# Reading a nanobody interface on a HicA toxin, one candidate at a time

Target, a type II toxin-antitoxin system HicA family toxin from Bacteria: MLERAQDHPSGVKFRELCALAECFGFFPVRQKGSHHIFKREGFQKLLNFQESGSMAKAYQVRQLLSALEELGVL

Starting binder, a nanobody of 122 residues: QVQLQESGGGLVQAGGSLRLSCAASGRTSGVLAYGWFRQAPGKEREFVAAVIVPGGSTYNADSVKGRFTISRDNAKNTVSLQMNSLKPEDTAVYYCAALTYDRSTRALFAYWGQGTQVTVSS

Computed backbone of the complex, before any changes:
Amino acid sequence: MLERAQDHPSGVKFRELCALAECFGFFPVRQKGSHHIFKREGFQKLLNFQESGSMAKAYQVRQLLSALEELGVL
Amino acid sequence: QVQLQESGGGLVQAGGSLRLSCAASGRTSGVLAYGWFRQAPGKEREFVAAVIVPGGSTYNADSVKGRFTISRDNAKNTVSLQMNSLKPEDTAVYYCAALTYDRSTRALFAYWGQGTQVTVSS
Repeated sequence: MLERAQDHPSGVKFRELCALAECFGFFPVRQKGSHHIFKREGFQKLLNFQESGSMAKAYQVRQLLSALEELGVL
Repeated sequence: QVQLQESGGGLVQAGGSLRLSCAASGRTSGVLAYGWFRQAPGKEREFVAAVIVPGGSTYNADSVKGRFTISRDNAKNTVSLQMNSLKPEDTAVYYCAALTYDRSTRALFAYWGQGTQVTVSS
């Protein structure tokens, strides 16, 4: 339930990781099996998130965070 | 830590307009971005629009570009979605989201509202 997700202080689900990427302008360009590929206009790197279970992995979150740091958002 | 309450949904004819609002309360000073998402019956939730708090940049899904505009009123802690030229395919429950970043743990968090129904009749 979305109301239950209002208080997720300890991390993100994989679906939430993908939503976070979109909020910062990384849009899905393809999905190859379990791999979700995102691109942002004006940013050279693609984000490639492999879905494995319901939770995002730490390295995927770090990948997004590194991209956001490079963009100057954080 | 962040509470969100959507409002402004309803029934509207195709071609019409609606303005959704999202009131944010709690620890809003740490919010990095606000977004709107929607979920139509039988479909997965999809991104609609977002505003980045530092700098104020906005992003829209291709399906709503030119029609929907996200805006933020920092003084009132509200985020709005102006929806023009509505189509039946815009019918969905619309959710507000707030995205926070905890520097000490390097963790991202998403907080969601309860949703507001938008129904566009042809």

Every structure here is computed, not measured, and so is every verdict: a model predicts the complex, and binding is judged from how it rates the interface. Whether any of these designs binds in reality is unknown. Binder residues are numbered sequentially along the chain, not by an antibody scheme.

The modelled site on the toxin is mostly greasy, with charges at its edges. At its center lie the target's Leu20, Cys23 and Phe24, with Phe27 nearby. The starting nanobody covers them with Ala33 from CDR1, Ala50, Ile52 and Tyr59 from CDR2, and Leu99 from CDR3. Tyr59 also hydrogen-bonds to the target's Arg40. Further along, the binder's Leu108 packs on Leu20, Leu64 and Leu65, while Arg106 forms a salt bridge with Glu69. Phe109 and Tyr111 reach the toxin's N-terminal stretch. Each candidate below changes the working design, meaning the best one so far.

1. Can an aromatic ring stand in for a charge at the edge of the site, in p.Arg106Tyr? This CDR3 mutation is inferior by the score, and the working design stays as it was. Arg106 starts out in a salt bridge with the target's Glu69. With tyrosine, the model no longer settles on a trustworthy arrangement, so no new contacts can be read. Tyrosine carries no positive charge to pair with Glu69, which may contribute to the loss in this setting.

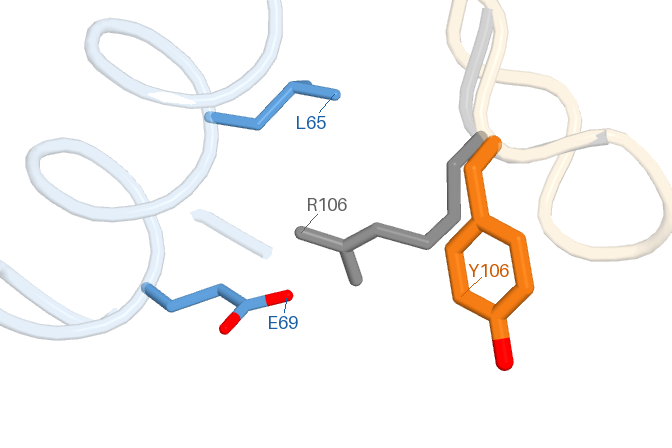
Close-up of p.Arg106Tyr near the target's Leu65 and Glu69, with the old side chain gray, the new one orange and the target's residues blue. Each close-up shows one of several predicted models, with close polar atoms joined by dashes; the description keeps to bonds found in a majority of the models.

2. What if CDR2 and CDR3 change together, through p.Pro54Thr, p.Leu108Gly and p.Phe109Leu? The calculation strongly disfavors this candidate, and it is dropped. Beforehand, Pro54 only grazes the target's Val73, Leu108 packs on Leu20, Leu64 and Leu65, and Phe109 rests on Pro9 and Ser10. Afterwards the complex has no dependable placement. Glycine has no side chain to fill the space of Leu108, a plausible part of the problem, but the three mutations are not separated.

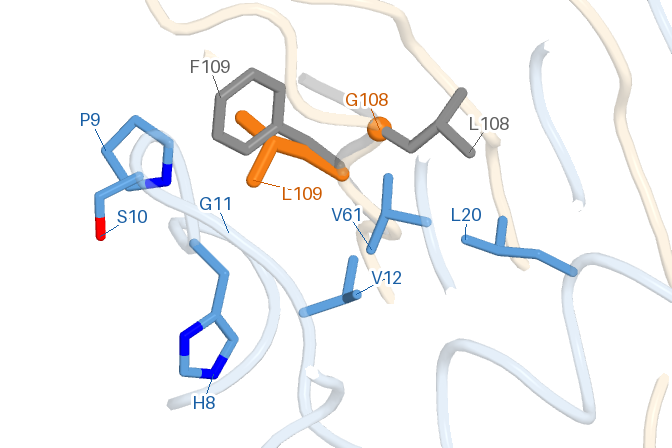
Close-up of p.Leu108Gly and p.Phe109Leu, laid onto the earlier design's pose, with target residues including Pro9, Ser10 and Leu20.

3. Does CDR2 position 59 tolerate a long, positively charged chain, as in p.Tyr59Lys? Computed binding goes down, and tyrosine is kept. Tyr59 packs on the target's Phe24, Gly25 and Phe27 and hydrogen-bonds to Arg40. The lysine version gives no reliable pose. Lysine lacks the aromatic ring and brings a positive charge close to Arg40, so it is probably a poor match for this patch.

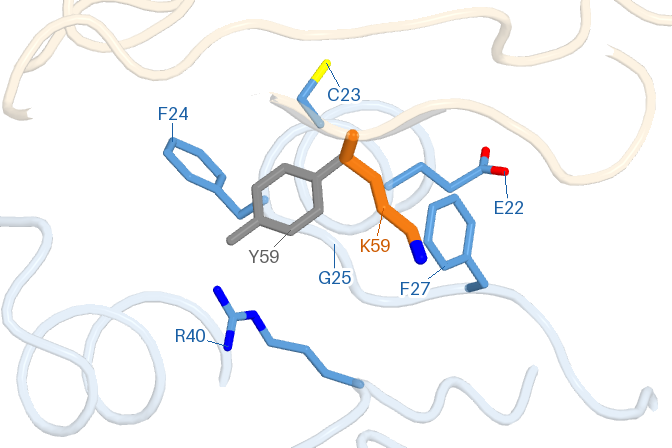
Close-up of p.Tyr59Lys, laid onto the earlier design's pose, with target residues including Phe24, Phe27 and Arg40.

4. Is one greasy side chain as good as another at CDR3 position 108, in p.Leu108Met? No: this is a large predicted loss, and the leucine remains. Leu108 packs on the target's Leu20, Leu64 and Leu65, whereas the methionine version cannot be placed with confidence. Both residues are hydrophobic, so greasiness alone does not account for the result. A sensitivity to side-chain shape is possible, but the contacts cannot show it.

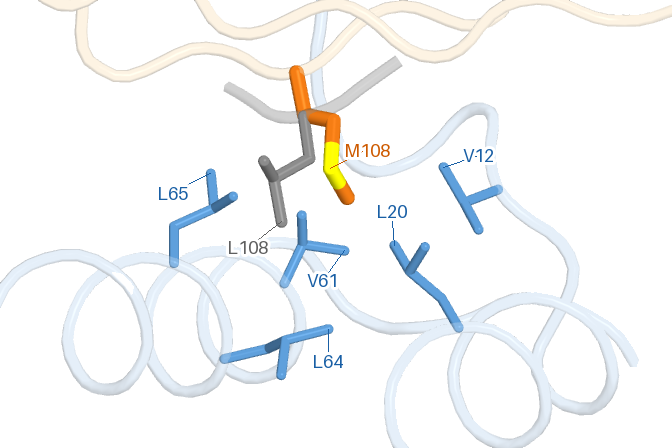
Close-up of p.Leu108Met, with target residues including Leu20, Leu64 and Leu65.

5. How does the interface respond to two new acids and a lost side chain, in p.Tyr59Glu, p.Leu99Gly and p.Ala110Glu? It is far inferior by the score and is not carried forward. Tyr59 had covered the target's Phe24, Gly25 and Phe27 with a hydrogen bond to Arg40. Leu99 had packed on Leu20, Cys23 and Phe24, and Ala110 had lain lightly near Ala5 and Gln6. The new complex is not confidently placed. Losing two hydrophobic side chains at once may weaken the center, though no single mutation can be blamed.

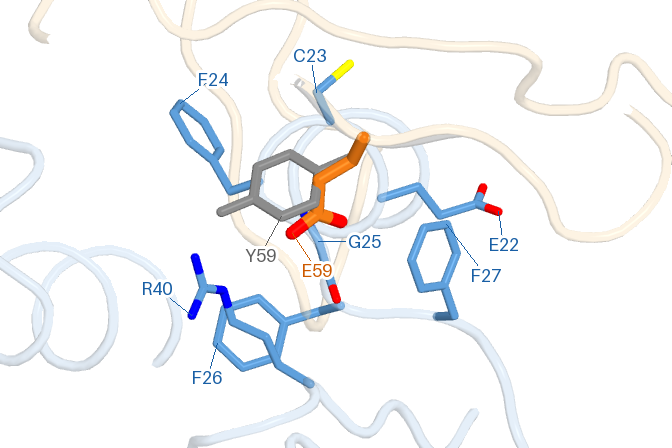
Close-up of p.Tyr59Glu, laid onto the earlier design's pose, with target residues including Phe24, Phe27 and Arg40.

6. Would a slightly smaller hydrophobic residue serve in the middle of CDR3, in p.Leu99Val? The calculation favors it, and valine joins the working design. Val99 still packs on the target's Leu20, Cys23 and Phe24, just as Leu99 did. Elsewhere, Leu32 loses contact with Leu74, Phe47 with Cys23, and Tyr59 with Phe24. The listed contacts therefore do not explain the gain; they show only that valine can keep the central packing.

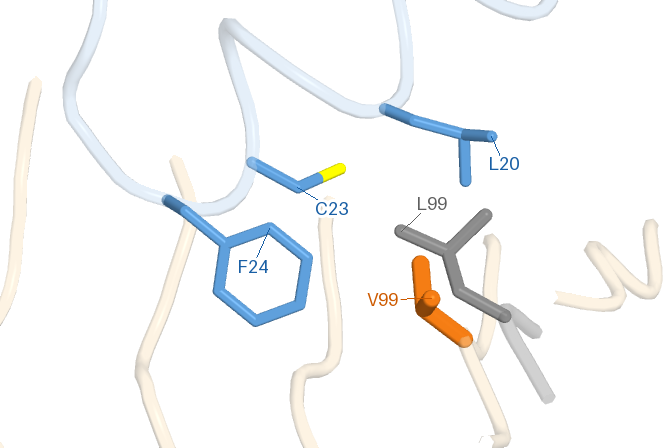
Close-up of p.Leu99Val beside the target's Leu20, Cys23 and Phe24.

7. Can a small polar group fit among the greasy contacts of CDR1, in p.Ala33Ser? It can, with a predicted gain, and serine is carried forward. Ala33 packed only on the target's Phe24. Ser33 packs on both Cys23 and Phe24, and its side chain hydrogen-bonds to the backbone of Cys23. That extra bond, from a residue still small enough to fit, is a likely reason. The gain comes despite a lost salt bridge between the binder's Glu44 and the target's Arg15.

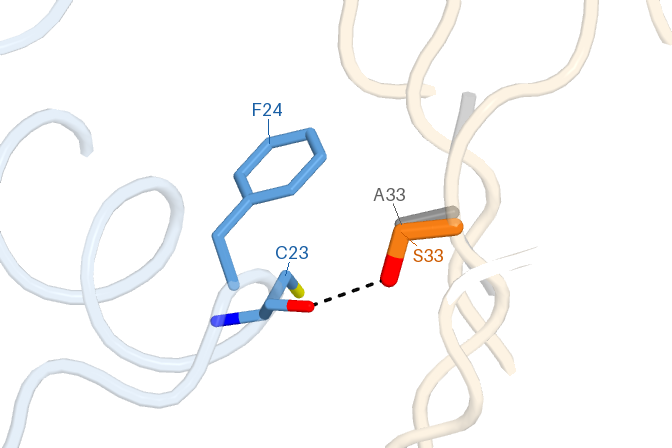
Close-up of p.Ala33Ser beside the target's Cys23 and Phe24.

8. What follows when p.Ser33Asn, p.Arg106Leu and p.Phe109Pro arrive together? Computed binding falls a long way, and all three are set aside. In the working design, Ser33 bonds to the backbone of the target's Cys23, Arg106 forms salt bridges with Asp7 and Glu69, and Phe109 packs on Leu2 and Arg4. None of these contacts can be traced in the new model, which lacks a dependable pose. Leucine cannot pair with the two acids, which may matter, but the mutations are not tested apart.

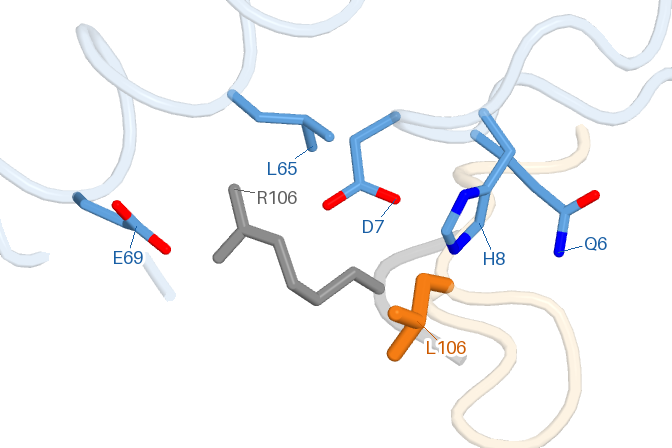
Close-up of p.Arg106Leu, laid onto the earlier design's pose, with target residues including Asp7, Leu65 and Glu69.

9. Does a longer, charged side chain find a partner at the rim of CDR2, in p.Pro54Lys? The score is essentially unchanged, so the working design keeps its proline. Pro54 makes only slight contact with the target's Val73, while the side chain of Lys54 hydrogen-bonds to the backbone of Gly72. Nearby, Leu32 exchanges its contact with Val73 for one with Leu74. The contacts do not show why the new bond brings no net gain.

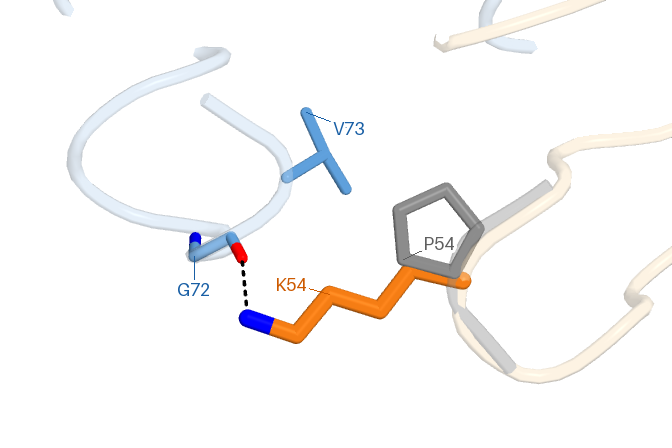
Close-up of p.Pro54Lys beside the target's Gly72 and Val73.

10. Can the center be repacked with p.Tyr59Met, p.Val99Trp and p.Tyr101Ile? This candidate is inferior by the score, and none of it is kept. Met59 holds only the target's Gly25, losing Phe27 and the hydrogen bond to Arg40. Trp99 packs on Ala19, Leu20 and Cys23 but no longer on Phe24, while Ile101 keeps Leu65 and Leu74. The whole pose shifts, and Ser33 loses its bond to Cys23. The much larger tryptophan may force some of that movement, but the mutations came as a set.

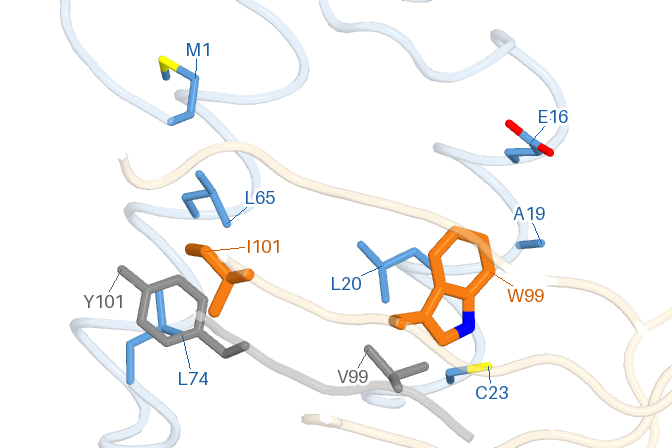
Close-up of p.Val99Trp and p.Tyr101Ile, with target residues including Leu20, Cys23, Leu65 and Leu74.

11. What do p.Leu32Ala, p.Tyr101Ile and p.Thr105Arg do as a group? They bring a predicted loss, and the working design is unchanged. Ala32 keeps the target's Phe24 but gives up Val73. Ile101 trades Leu65 for Phe24 while holding Leu74, and Arg105 touches Gln6 and Asp7 as lightly as Thr105 did. Leu108 also loses Leu68. Two smaller side chains may leave the packing thinner, although the group does not reveal which mutation matters.

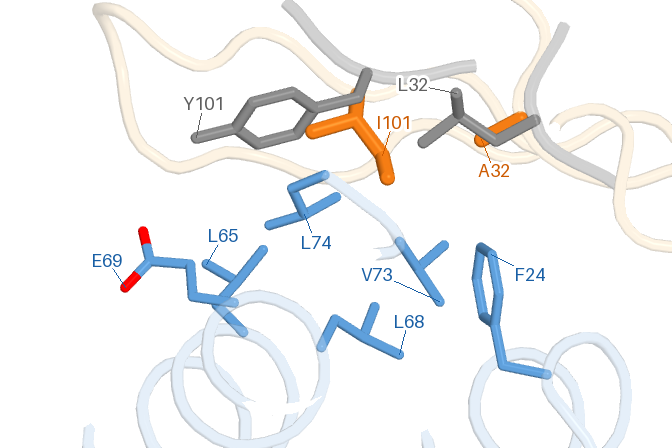
Close-up of p.Leu32Ala and p.Tyr101Ile, with target residues including Phe24, Leu65, Val73 and Leu74.

12. What if leucine returns to position 99 alongside two other changes, in p.Ser33Pro, p.Val99Leu and p.Phe109Tyr? The calculation disfavors the set by a wide margin, and it is rejected. Pro33 still packs on the target's Cys23 and Phe24 but loses the hydrogen bond to the Cys23 backbone. Leu99 touches the same three residues as Val99, and Tyr109 has no lasting contact where Phe109 had Leu2 and Arg4. Proline's side chain cannot supply the bond that serine made, one possible factor among several.

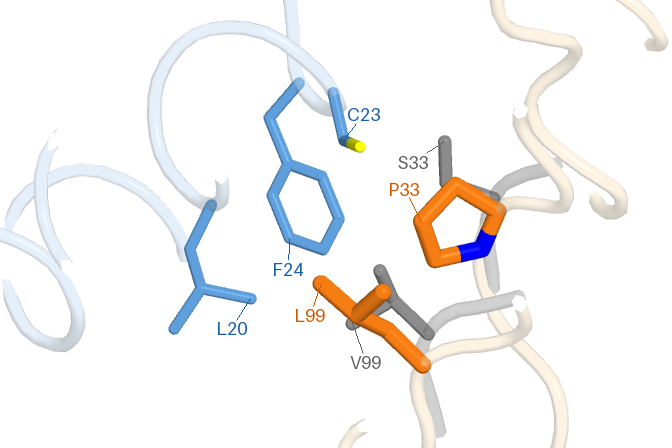
Close-up of p.Ser33Pro and p.Val99Leu beside the target's Leu20, Cys23 and Phe24.

13. Is there room for bulk in p.Ala50Arg, p.Leu108Ile and p.Phe109Trp? By the score this is far inferior, and the working design stands. Ala50 packs on the target's Cys23. Leu108 covers Leu64, Leu65 and Leu68 and shares a backbone-to-backbone hydrogen bond with Ala5, while Phe109 packs on Leu2 and Arg4. The new version has no trustworthy pose. A large charged arginine is an unlikely fit for the small, greasy spot at Ala50, but its own effect is not isolated.

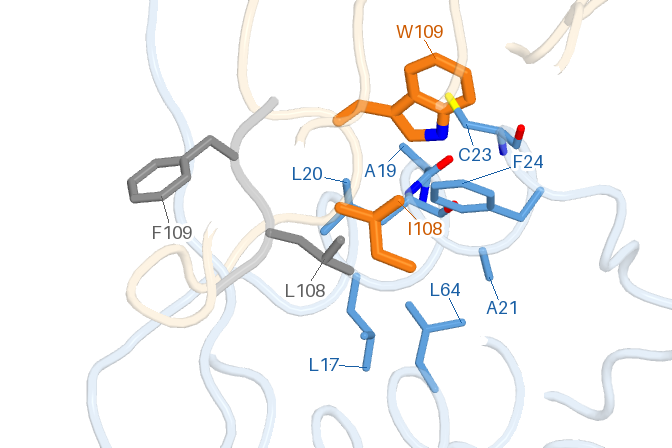
Close-up of p.Leu108Ile and p.Phe109Trp, laid onto the earlier design's pose, with target residues including Leu20, Phe24 and Leu64.

14. Can CDR2 exchange grease for polarity at p.Ile52Asn? The outcome is level with the working design, which therefore keeps isoleucine. Ile52 packs on the target's Phe24 and Val73. Asn52 gives up both but gains a side-chain hydrogen bond to the backbone of Cys23, and Tyr59 picks up Phe24. Ser33, meanwhile, loses its packing on Cys23. A polar contact seems to make up roughly for the lost hydrophobic ones.

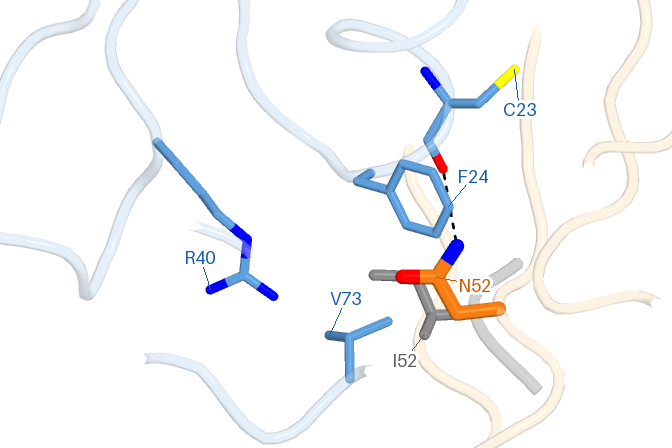
Close-up of p.Ile52Asn, with target residues Cys23, Phe24, Arg40 and Val73.

15. How do p.Tyr59Glu, p.Ala110Lys and p.Tyr111Gln fare in combination? Computed binding drops sharply, and the candidate goes no further. Tyr59 had packed on the target's Gly25 and Phe27 and bonded to Arg40. Ala110 had a backbone-to-backbone hydrogen bond with Glu3, and Tyr111 packed on Leu2. The model offers no dependable replacement for these contacts. Two aromatic rings disappear together, a plausible weakness, but their shares cannot be told apart.

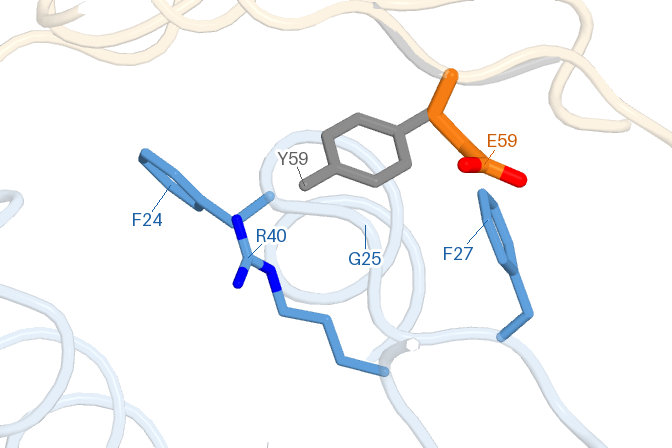
Close-up of p.Tyr59Glu, laid onto the earlier design's pose, beside the target's Phe24, Gly25, Phe27 and Arg40.

16. Does a small polar residue change anything at CDR3 position 107, in p.Ala107Thr? The calculation sees practically no difference, and alanine stays. Ala107 packs on the target's Arg4 and Gln6; Thr107 keeps only Gln6. Both side chains are small, and this edge contact seems to carry little weight in the prediction.

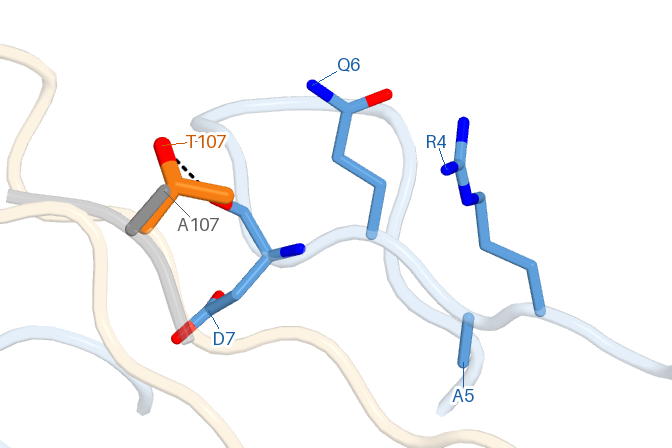
Close-up of p.Ala107Thr beside the target's Arg4, Ala5, Gln6 and Asp7.

17. Could p.Leu32Ala, p.Pro54Lys and p.Arg106Tyr work as a set? They are superior by the score, and all three enter the working design. Ala32 keeps the target's Phe24 but drops Val73, which Lys54 now packs on while its side chain bonds to the backbone of Leu74. Tyr106 gives up the salt bridges with Asp7 and Glu69, yet packs on Leu65 and Glu69 and hydrogen-bonds to Glu69. Tyrosine can offer both a ring and a polar group, which may help here. The credit belongs to the set.

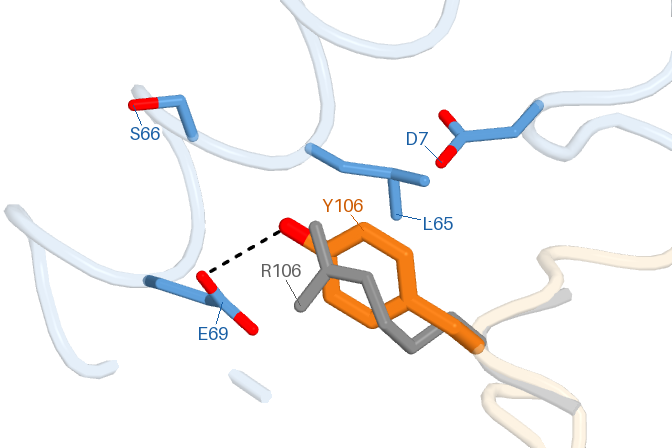
Close-up of p.Arg106Tyr beside the target's Asp7, Leu65, Ser66 and Glu69.

18. Will position 108 accept a charge, in p.Leu108Arg? This is a large predicted loss, and leucine is retained. Leu108 packs on the target's Leu65 and shares a backbone-to-backbone hydrogen bond with Ala5. The arginine version has no confidently modelled pose. A long charged side chain is likely to sit badly in a neighborhood lined with leucines.

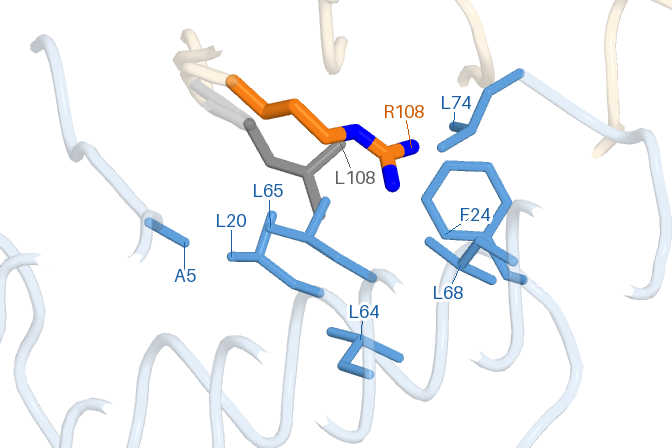
Close-up of p.Leu108Arg, laid onto the earlier design's pose, with target residues including Leu20, Leu64, Leu65 and Leu68.

19. What changes when p.Tyr59Phe, p.Thr105Ile and p.Phe109Lys are made together? The result is a predicted gain, and all three are adopted. Phe59 loses the hydrogen bond to the target's Arg40 but packs on Phe24, Gly25, Phe27 and Arg40. Ile105 just reaches Pro9, and Lys109 has only a faint contact with Leu20 in place of Leu2 and Arg4. The backbone of Ala110 gains a hydrogen bond to Glu16, while Tyr101 loses one to Glu69. Keeping the aromatic ring at 59 may help, but the three mutations are not separated.

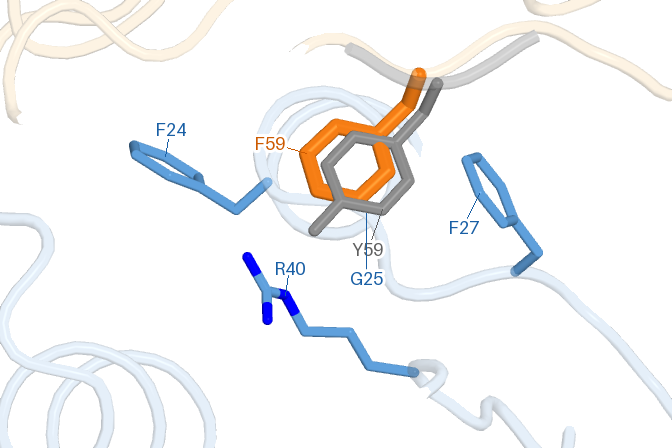
Close-up of p.Tyr59Phe beside the target's Phe24, Gly25, Phe27 and Arg40.

The last candidate is the best overall, and by the score it is far superior to the starting nanobody. Its interface is modelled with confidence.

Final design: QVQLQESGGGLVQAGGSLRLSCAASGRTSGVASYGWFRQAPGKEREFVAAVIVKGGSTFNADSVKGRFTISRDNAKNTVSLQMNSLKPEDTAVYYCAAVTYDRSIYALKAYWGQGTQVTVSS

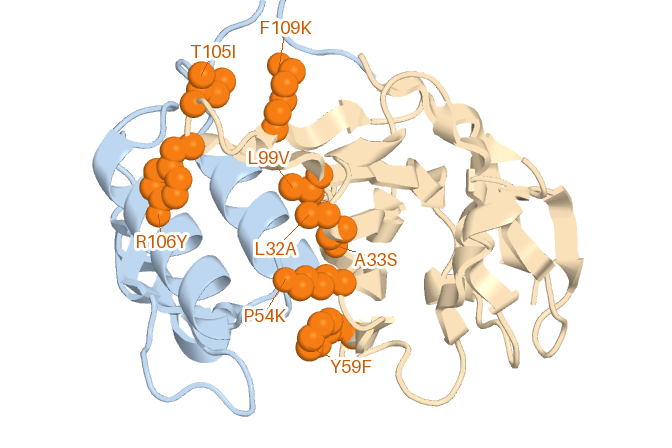
The whole final complex, with the target pale blue, the binder pale orange and the side chains that differ from the start shown as orange spheres.

What does this target want from a binder? The predictions favor a compact hydrophobic center over the toxin's Leu20, Cys23 and Phe24. At position 99, valine is the best-supported choice, since it is favored on its own. Glycine, tryptophan and a return to leucine appear only in losing groups. At 33, serine is also favored alone: it is small and can bond to the Cys23 backbone. Asparagine and proline there come only in groups that do far worse.

Position 108 gives the firmest warning. Leucine is the residue to keep, because methionine and arginine each cause a large predicted loss alone, and the groups with glycine or isoleucine also fail. At 59, an aromatic ring looks valuable against Phe24 and Phe27. Lysine is disfavored alone, glutamate and methionine occur in losing groups, and phenylalanine belongs to a winning one, so the hydroxyl of tyrosine does not seem essential.

At the rim, context matters more. Tyrosine at 106 loses by itself in the starting design but is part of a later gain, where it meets Leu65 and Glu69. Lysine at 54 is neutral alone and also sits in that winning set, reaching backbone at the Val73–Leu74 end. Alanine at 32 appears in one losing group and one winning group, so its own value is open. Asparagine at 52 and threonine at 107 change little. Position 109 ends as lysine with hardly any contact, and its contribution is unresolved, as is that of isoleucine at 105. The predictions advise caution about arginine at 50 and about glutamate or lysine at 110, though each was seen only in company.